Student: The target is the Tctex-type dynein light chain from Pythiaceae: MPHNTKDFDFPLLKSDVTQIVQETVLSTLEGNAYDHKKVNDWTTTVAASCVDDLQKLSMNFKYIVTCFVRQRKGAGLELHSSSYWDEKTDGACIVSWENPTMSVVVSVYGIAITSSS

The starting antibody Fv, with its heavy chain (HC) and light chain (LC) each numbered sequentially, is: VH: EVKLDETGGGLVQPGRPMKLSCVASGFEFRMAKMNWVRQSPEKGLEWVAQIKTKARRSETYYSDSVKGRFTISRDDSKSSVYLQMNNLRAEDMGIYYCTSETAHIEYWGQGTLVTVSA VL: DVVMTQTPLSLPVSLGDQASISCRSSQSVLSGGVNNLLHWYLQKPGQSPKLLIYKASNRFSGVPDRFSGSGSGTDFTLKISRVEAEDLGVYFCSQSVKVPLTFGGGTKLEIK

Co-folded model of the target and the binder:
Amino acid sequence: MPHNTKDFDFPLLKSDVTQIVQETVLSTLEGNAYDHKKVNDWTTTVAASCVDDLQKLSMNFKYIVTCFVRQRKGAGLELHSSSYWDEKTDGACIVSWENPTMSVVVSVYGIAITSSS
Amino acid sequence: EVKLDETGGGLVQPGRPMKLSCVASGFEFRMAKMNWVRQSPEKGLEWVAQIKTKARRSETYYSDSVKGRFTISRDDSKSSVYLQMNNLRAEDMGIYYCTSETAHIEYWGQGTLVTVSA
Amino acid sequence: DVVMTQTPLSLPVSLGDQASISCRSSQSVLSGGVNNLLHWYLQKPGQSPKLLIYKASNRFSGVPDRFSGSGSGTDFTLKISRVEAEDLGVYFCSQSVKVPLTFGGGTKLEIK
Repeated sequence: MPHNTKDFDFPLLKSDVTQIVQETVLSTLEGNAYDHKKVNDWTTTVAASCVDDLQKLSMNFKYIVTCFVRQRKGAGLELHSSSYWDEKTDGACIVSWENPTMSVVVSVYGIAITSSS
Repeated sequence: EVKLDETGGGLVQPGRPMKLSCVASGFEFRMAKMNWVRQSPEKGLEWVAQIKTKARRSETYYSDSVKGRFTISRDDSKSSVYLQMNNLRAEDMGIYYCTSETAHIEYWGQGTLVTVSA
Repeated sequence: DVVMTQTPLSLPVSLGDQASISCRSSQSVLSGGVNNLLHWYLQKPGQSPKLLIYKASNRFSGVPDRFSGSGSGTDFTLKISRVEAEDLGVYFCSQSVKVPLTFGGGTKLEIK
């Protein structure tokens, strides 16, 4: 079947991806204070739920989701990524969220699925 | 300040239609799922319908008691949600609340009364 | 459907008393192993319901700390440490783990 090339353009999904991630972070973490005993479960839940929801949004991409949660103690954090991919079709979406006790960064990478290379 | 303002309720004869509207302000409407919940003395609080966000393709869900008769819709450009109610029955009487839900129902309107009288 | 059962149906109190309201669900409301999607609402006379407690134990903005929620899975409790006149009304529990969203039958907190 022919594919519309816009259906394989991850940057066009950025608004919807951001919204899905924001919804997932809020539903999982709203009202929670940083808790070192629970943070592993929270990050696992956020990342897994995002992947599940993103594939429902579009099956045309492979997704990588990372979720960082850190306690708000004033320490600096610098996150970098580098990718070798197709800049026309692949992309990333970075979403930040915070409450009084923790800071969260979720990174989504979408890589267009092609039938050949 | 969050506000949800329902309109459109009133007296209607059985079998007739009615459309409820809800205008929202004070929050990011496009980020919220919207529900209609009704309240009657006989059944208490009863969820009626839900519409999801555009990122979730505005999917709709209905209670079994209204499925096929009611249609929920939204217009994000007007920060509005609607409930088209067809073929109204006596058991549909009550106060209808528009509610906003991001992770749980957070805000309720003041309600609009729907009376179905023979 | 997840059936929500509240007890008692009516709870007469004197001002200053401690009050305790129970909510039991027919199925676990624990979502993803991490969050109990059980919420408490107060409906004062002539008003719409308002959120008090979300995710079993989190007070909503502006809710006094005399309100506390506890429980897990299927059994939940709302406590009011010292009842004030503004606390009178009907309390509802609700689950948001599954559609249809369902509510308890309500507990009327009233003066003896």

Tutor: All structures and binding outcomes here are computer predictions, not measurements.

Student: How does HC R57G + LC G32L fare?

Tutor: It ranks far lower than the starting sequence, which remains the parent. HC Arg57, in CDR-H2, hydrogen-bonds to the backbone of target Leu57, and glycine has no side chain to do that. LC Gly32, in CDR-L1, grazes target Thr45, where leucine may be too bulky. The variant has no reliable binding geometry, so either could be responsible.

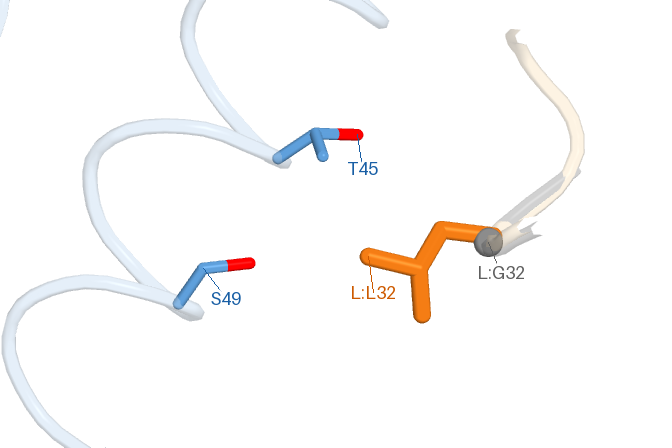
LC G32L beside target Thr45 and Ser49, with the old side chain gray, the new one orange and target residues blue. Only one of the repeated predictions is pictured each time, with dashes for its possible hydrogen bonds; a bond that most other predictions lack is treated as absent in the text.

Student: What about HC M31F + T102R with LC G32F + V99T?

Tutor: This also ranks far lower. In the parent, HC Met31 of CDR-H1 lies against target Gln19 and Gln22, and HC Thr102 of CDR-H3 against target Leu26; LC Val99 has no lasting contact. Two aromatic rings and an arginine may crowd the interface, but the variant's placement is too uncertain to tell.

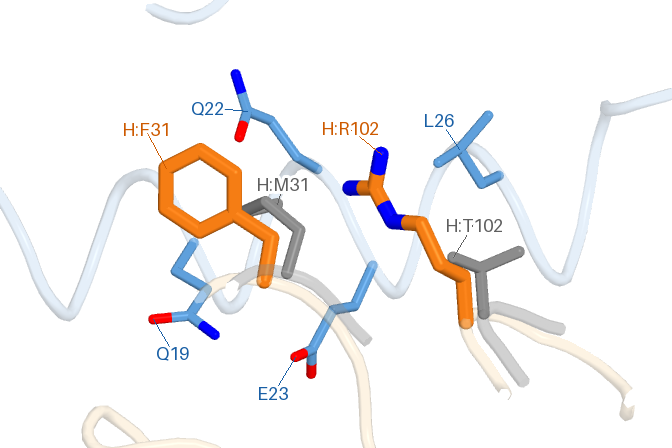
HC M31F and T102R with target Gln19, Gln22, Glu23 and Leu26.

Student: And HC R30Y + R56K + R57L with LC V34T?

Tutor: It ranks far lower, with no dependable docking. Three arginines go at once, including HC Arg56, which rests on target Ile20 and forms salt bridges with target Glu23 and Asp53. Lysine keeps the charge but may not bridge both. HC Arg30 has a backbone hydrogen bond with target Gln19, and LC Val34 sits against target Asp41 and Trp42, so several contacts are at stake together.

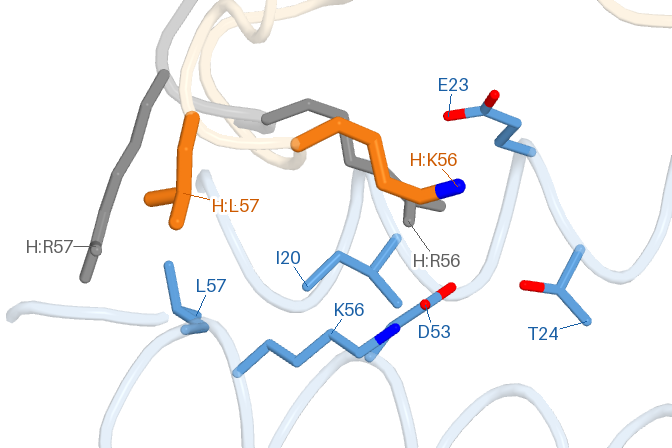
HC R56K and R57L with target Ile20, Glu23, Thr24, Asp53, Lys56 and Leu57.

Student: Suppose we take just HC M31F + LC G32F.

Tutor: Again the variant ranks far lower and cannot be placed reliably. The two phenylalanines are enough without the other substitutions. Rigid rings may fit poorly where flexible methionine and tiny glycine meet the target's helices, though their effects are not separated.

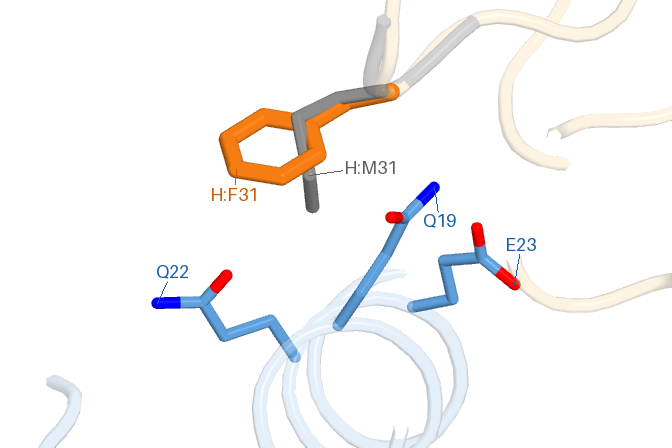
HC M31F, with the variant laid onto the earlier design's pose, beside target Gln19, Gln22 and Glu23.

Student: What does HC A103G do alone?

Tutor: It ranks far lower. HC Ala103, in CDR-H3, nestles against target Ser27. Glycine removes that methyl group and may loosen the loop, which could explain why no clear binding mode emerges in this background.

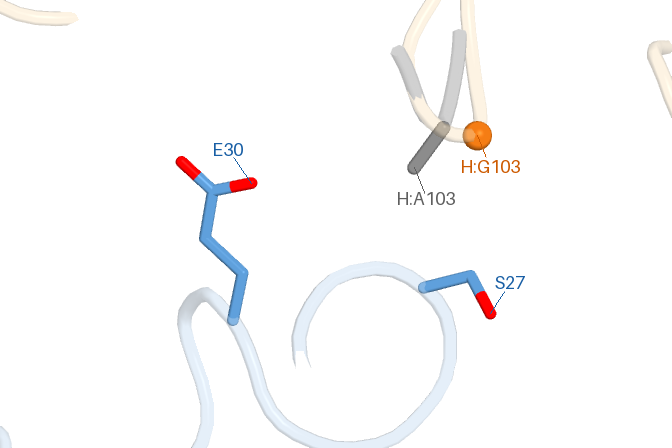
HC A103G with target Ser27 and Glu30.

Student: How about HC A55S?

Tutor: That ranks far lower too, and its docking is unresolved. HC Ala55, in CDR-H2, sits against target Asp16 and Gln19. Serine adds a hydroxyl, which may lack room or be costly to strip of water there.

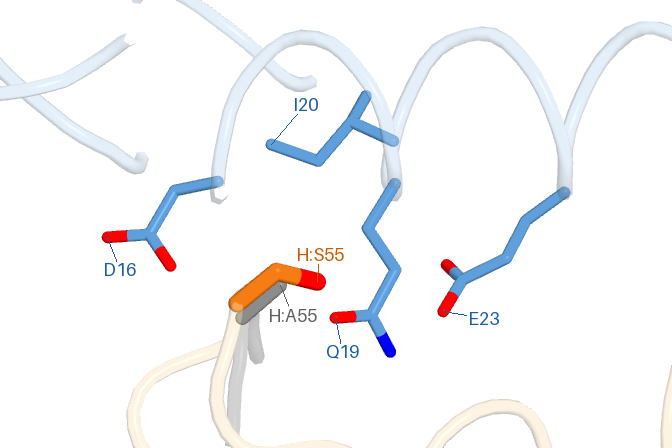
HC A55S with target Asp16, Gln19, Ile20 and Glu23.

Student: And HC T53S?

Tutor: It ranks lower. HC Thr53, also in CDR-H2, hydrogen-bonds to target Gln19 and Glu23, while serine keeps only the Gln19 bond. Both have a hydroxyl, so threonine's methyl probably helps hold it in position.

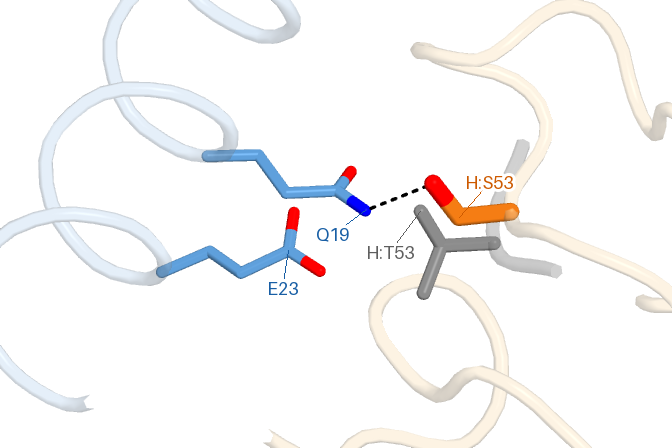
HC T53S with target Gln19 and Glu23.

Student: What happens with HC M31I + R57G and LC V29L + N36D?

Tutor: The combination ranks far lower, with no trustworthy complex. Branched isoleucine may not follow target Gln19 and Gln22 as methionine does, and HC Arg57's side chain is gone again. The two CDR-L1 positions have no stable target contact in the parent. No single cause can be picked out.

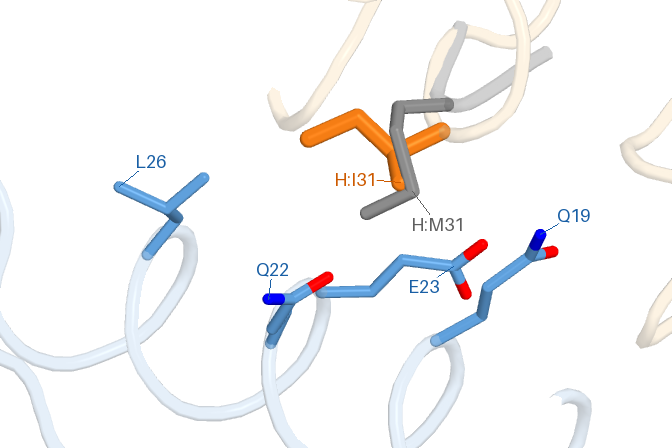
HC M31I with target Gln19, Gln22, Glu23 and Leu26.

Student: What about HC T53D?

Tutor: Aspartate ranks far lower and leaves the binding mode undefined. It replaces a hydrogen-bond donor with a negative charge next to target Glu23, so repulsion is a likely reason. Serine, which can still donate, costs less.

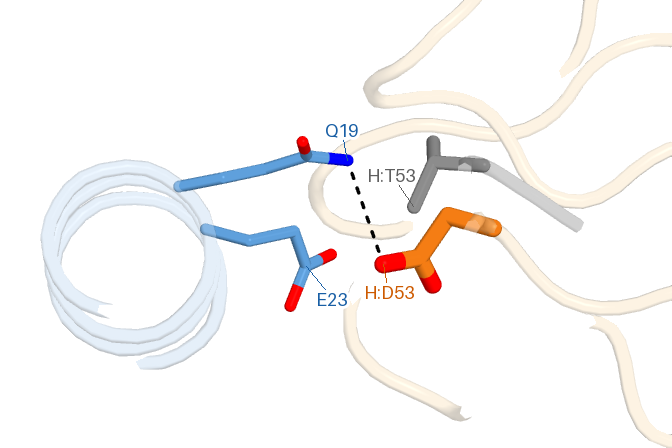
HC T53D with target Gln19 and Glu23.

Student: Next is HC K54R + A103G with LC N36D + Y54F.

Tutor: This ranks higher and becomes the parent sequence. LC Phe54, a framework residue, lies against target Glu30 and Gly31 as tyrosine did. HC Arg54, in CDR-H2, now brushes target Ser15 and Asp16, HC Gly103 only skims target Ser27, and LC Asp36 makes no steady contact. Elsewhere, LC Val34 gains target Thr45, while HC Arg57 loses its bond to target Leu57.

Student: But HC A103G ranks far lower alone.

Tutor: Yes, so its effect seems to depend on context, or the other substitutions outweigh it. This comparison cannot divide the credit.

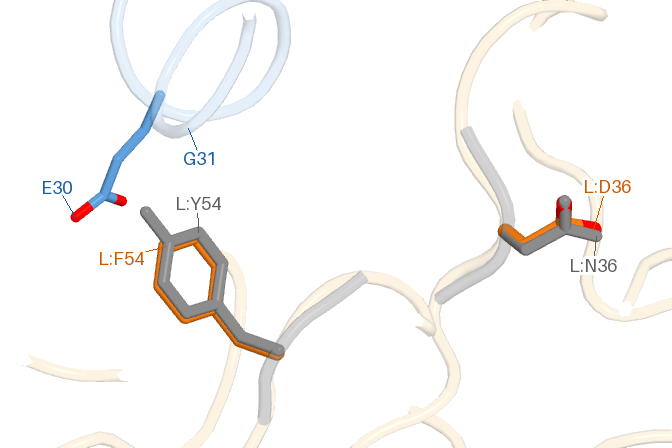
LC Y54F and N36D with target Glu30 and Gly31.

Student: How does HC A32S + R54Q compare with that parent?

Tutor: It ranks higher, and both substitutions carry forward. HC position 32, in CDR-H1, has no lasting target contact before or after. HC Gln54 gives up arginine's faint touch on target Ser15 and Asp16, and HC Arg56 loses its packing against target Asp53. The contacts do not explain the gain.

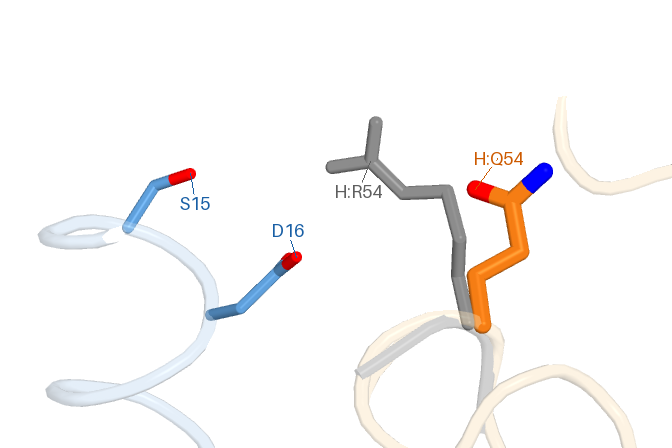
HC R54Q with target Ser15 and Asp16.

Student: What about LC G32M?

Tutor: Methionine ranks far lower. In this parent, LC Gly32 forms a backbone hydrogen bond with target Thr45. Methionine leans on Thr45 instead, and LC Val34 loses target Trp42. New packing of HC Ala55 on target Ile20 and HC Arg56 on target Asp53 does not compensate. The loop probably needs glycine to approach closely, which also fits the leucine and phenylalanine variants.

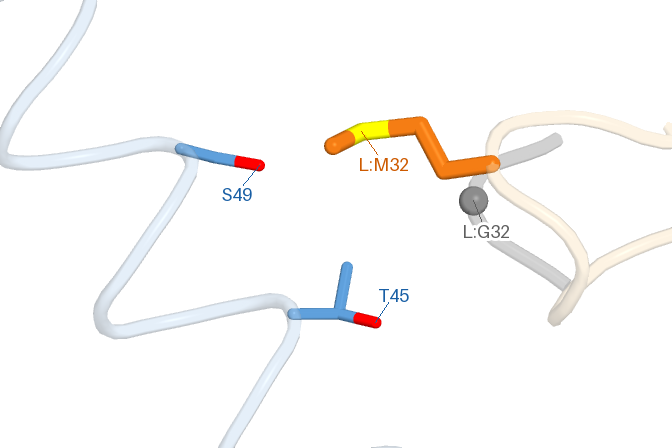
LC G32M with target Thr45 and Ser49.

Student: And the reversion LC F54Y?

Tutor: It ranks far lower. Tyrosine adds a hydrogen bond to target Glu30 and still rests against it, but loses target Gly31; HC Arg56 also regains packing on target Asp53. The hydroxyl may shift the ring off this target loop. This isolates phenylalanine as the better residue in this background, and shows that an extra hydrogen bond need not help.

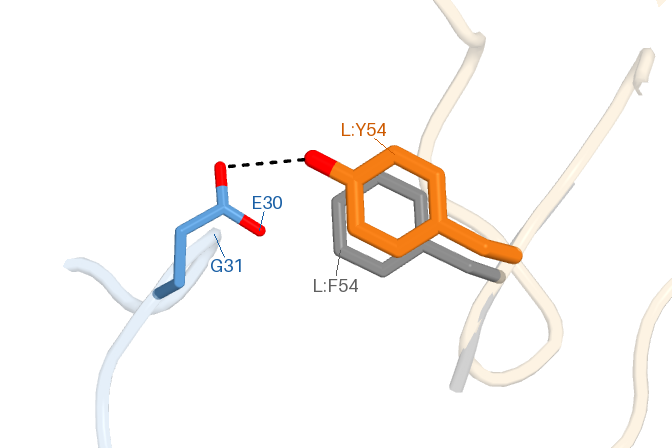
LC F54Y with target Glu30 and Gly31.

Student: What comes of HC M31Y + LC F54V?

Tutor: The pair ranks far lower, without a settled position on the target. Tyrosine may crowd target Gln19 and Gln22, while valine may be too short to cover target Glu30 and Gly31. Either or both could matter.

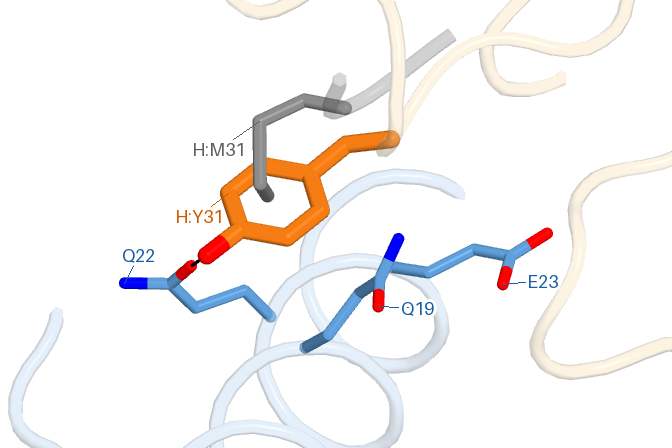
HC M31Y with target Gln19, Gln22 and Glu23.

Student: How does HC R57E do?

Tutor: The charge reversal ranks far lower, and no convincing complex forms in the prediction. In this parent, HC Arg57 makes a salt bridge with target Asp7. Glutamate cannot make it and probably repels the aspartate.

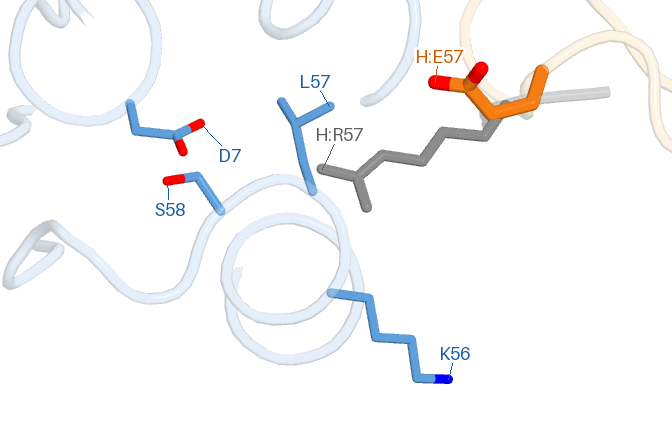
HC R57E with target Asp7, Lys56, Leu57 and Ser58.

Student: And HC E106K?

Tutor: This one ranks higher and is the new parent sequence. HC Glu106, in CDR-H3, sits close to target Glu30, like charge beside like. Lysine forms a salt bridge with it instead. Turning repulsion into attraction is the likely explanation, and no other substitution shares the credit.

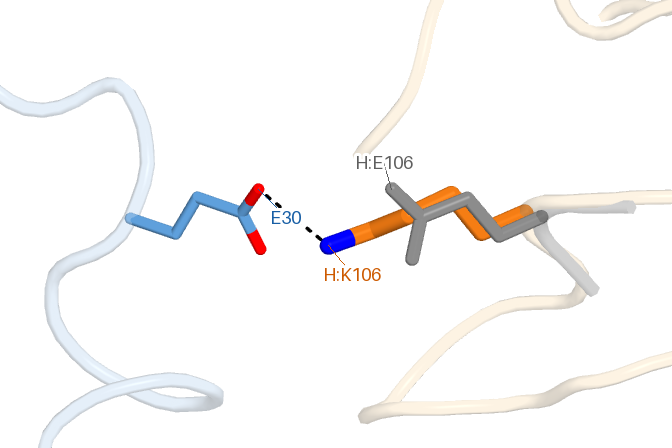
HC E106K with target Glu30.

Student: What about HC M31F + R57G with LC G32F + F54Y?

Tutor: It ranks far lower, and its placement is uncertain. Glycine removes HC Arg57's salt bridges, now with target Asp7 and Asp16. The rings at HC 31 and LC 32 may disturb the fit against target Gln19, Gln22 and Thr45, and LC Tyr54 restores the hydroxyl beside target Glu30. Their shares cannot be separated.

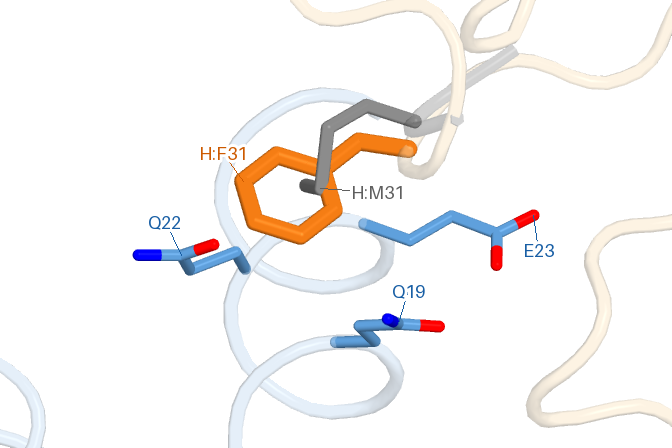
HC M31F with target Gln19, Gln22 and Glu23.

Student: Which design is best overall?

Tutor: The HC E106K variant, which ranks far higher than the start and has a confidently predicted interface. It carries HC A32S + K54Q + A103G + E106K and LC N36D + Y54F: VH: EVKLDETGGGLVQPGRPMKLSCVASGFEFRMSKMNWVRQSPEKGLEWVAQIKTQARRSETYYSDSVKGRFTISRDDSKSSVYLQMNNLRAEDMGIYYCTSETGHIKYWGQGTLVTVSA VL: DVVMTQTPLSLPVSLGDQASISCRSSQSVLSGGVNDLLHWYLQKPGQSPKLLIFKASNRFSGVPDRFSGSGSGTDFTLKISRVEAEDLGVYFCSQSVKVPLTFGGGTKLEIK

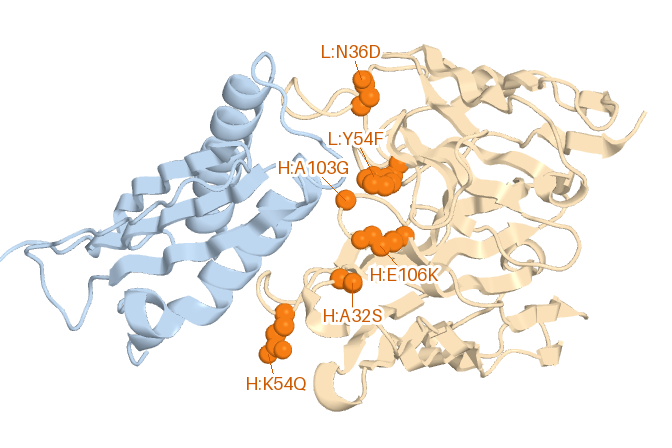
The whole final complex, target pale blue and binder pale orange, with side chains that differ from the start as orange spheres.

Student: So what does this target want from a binder?

Tutor: The predictions favor positive charges facing its acidic residues: HC Arg57 for target Asp7 and Asp16, HC Arg56 for target Glu23 and Asp53, and HC Lys106 for target Glu30.

Along the helix from target Asp16 to Leu26, they favor small HC Ala55 and the hydroxyl and methyl of HC Thr53. HC Arg30, Met31 and Thr102 also contact this helix, though they are only changed in combinations.

On the LC side, they favor Gly32 against target Thr45 and a plain phenyl ring at position 54 over target Glu30 and Gly31. LC Val34 adds packing on target Asp41, Trp42 and Thr45, LC Lys55 hydrogen-bonds to the backbone of target Ser27, Thr28 and Glu30, and LC Asn58 rests against target Gly31.

They disfavor acidic side chains at HC 53, 57 and 106, bulk at LC 32, and added hydroxyls at HC 55 and LC 54. Replacing HC Met31 also warrants caution, since every combination that does so ranks far lower.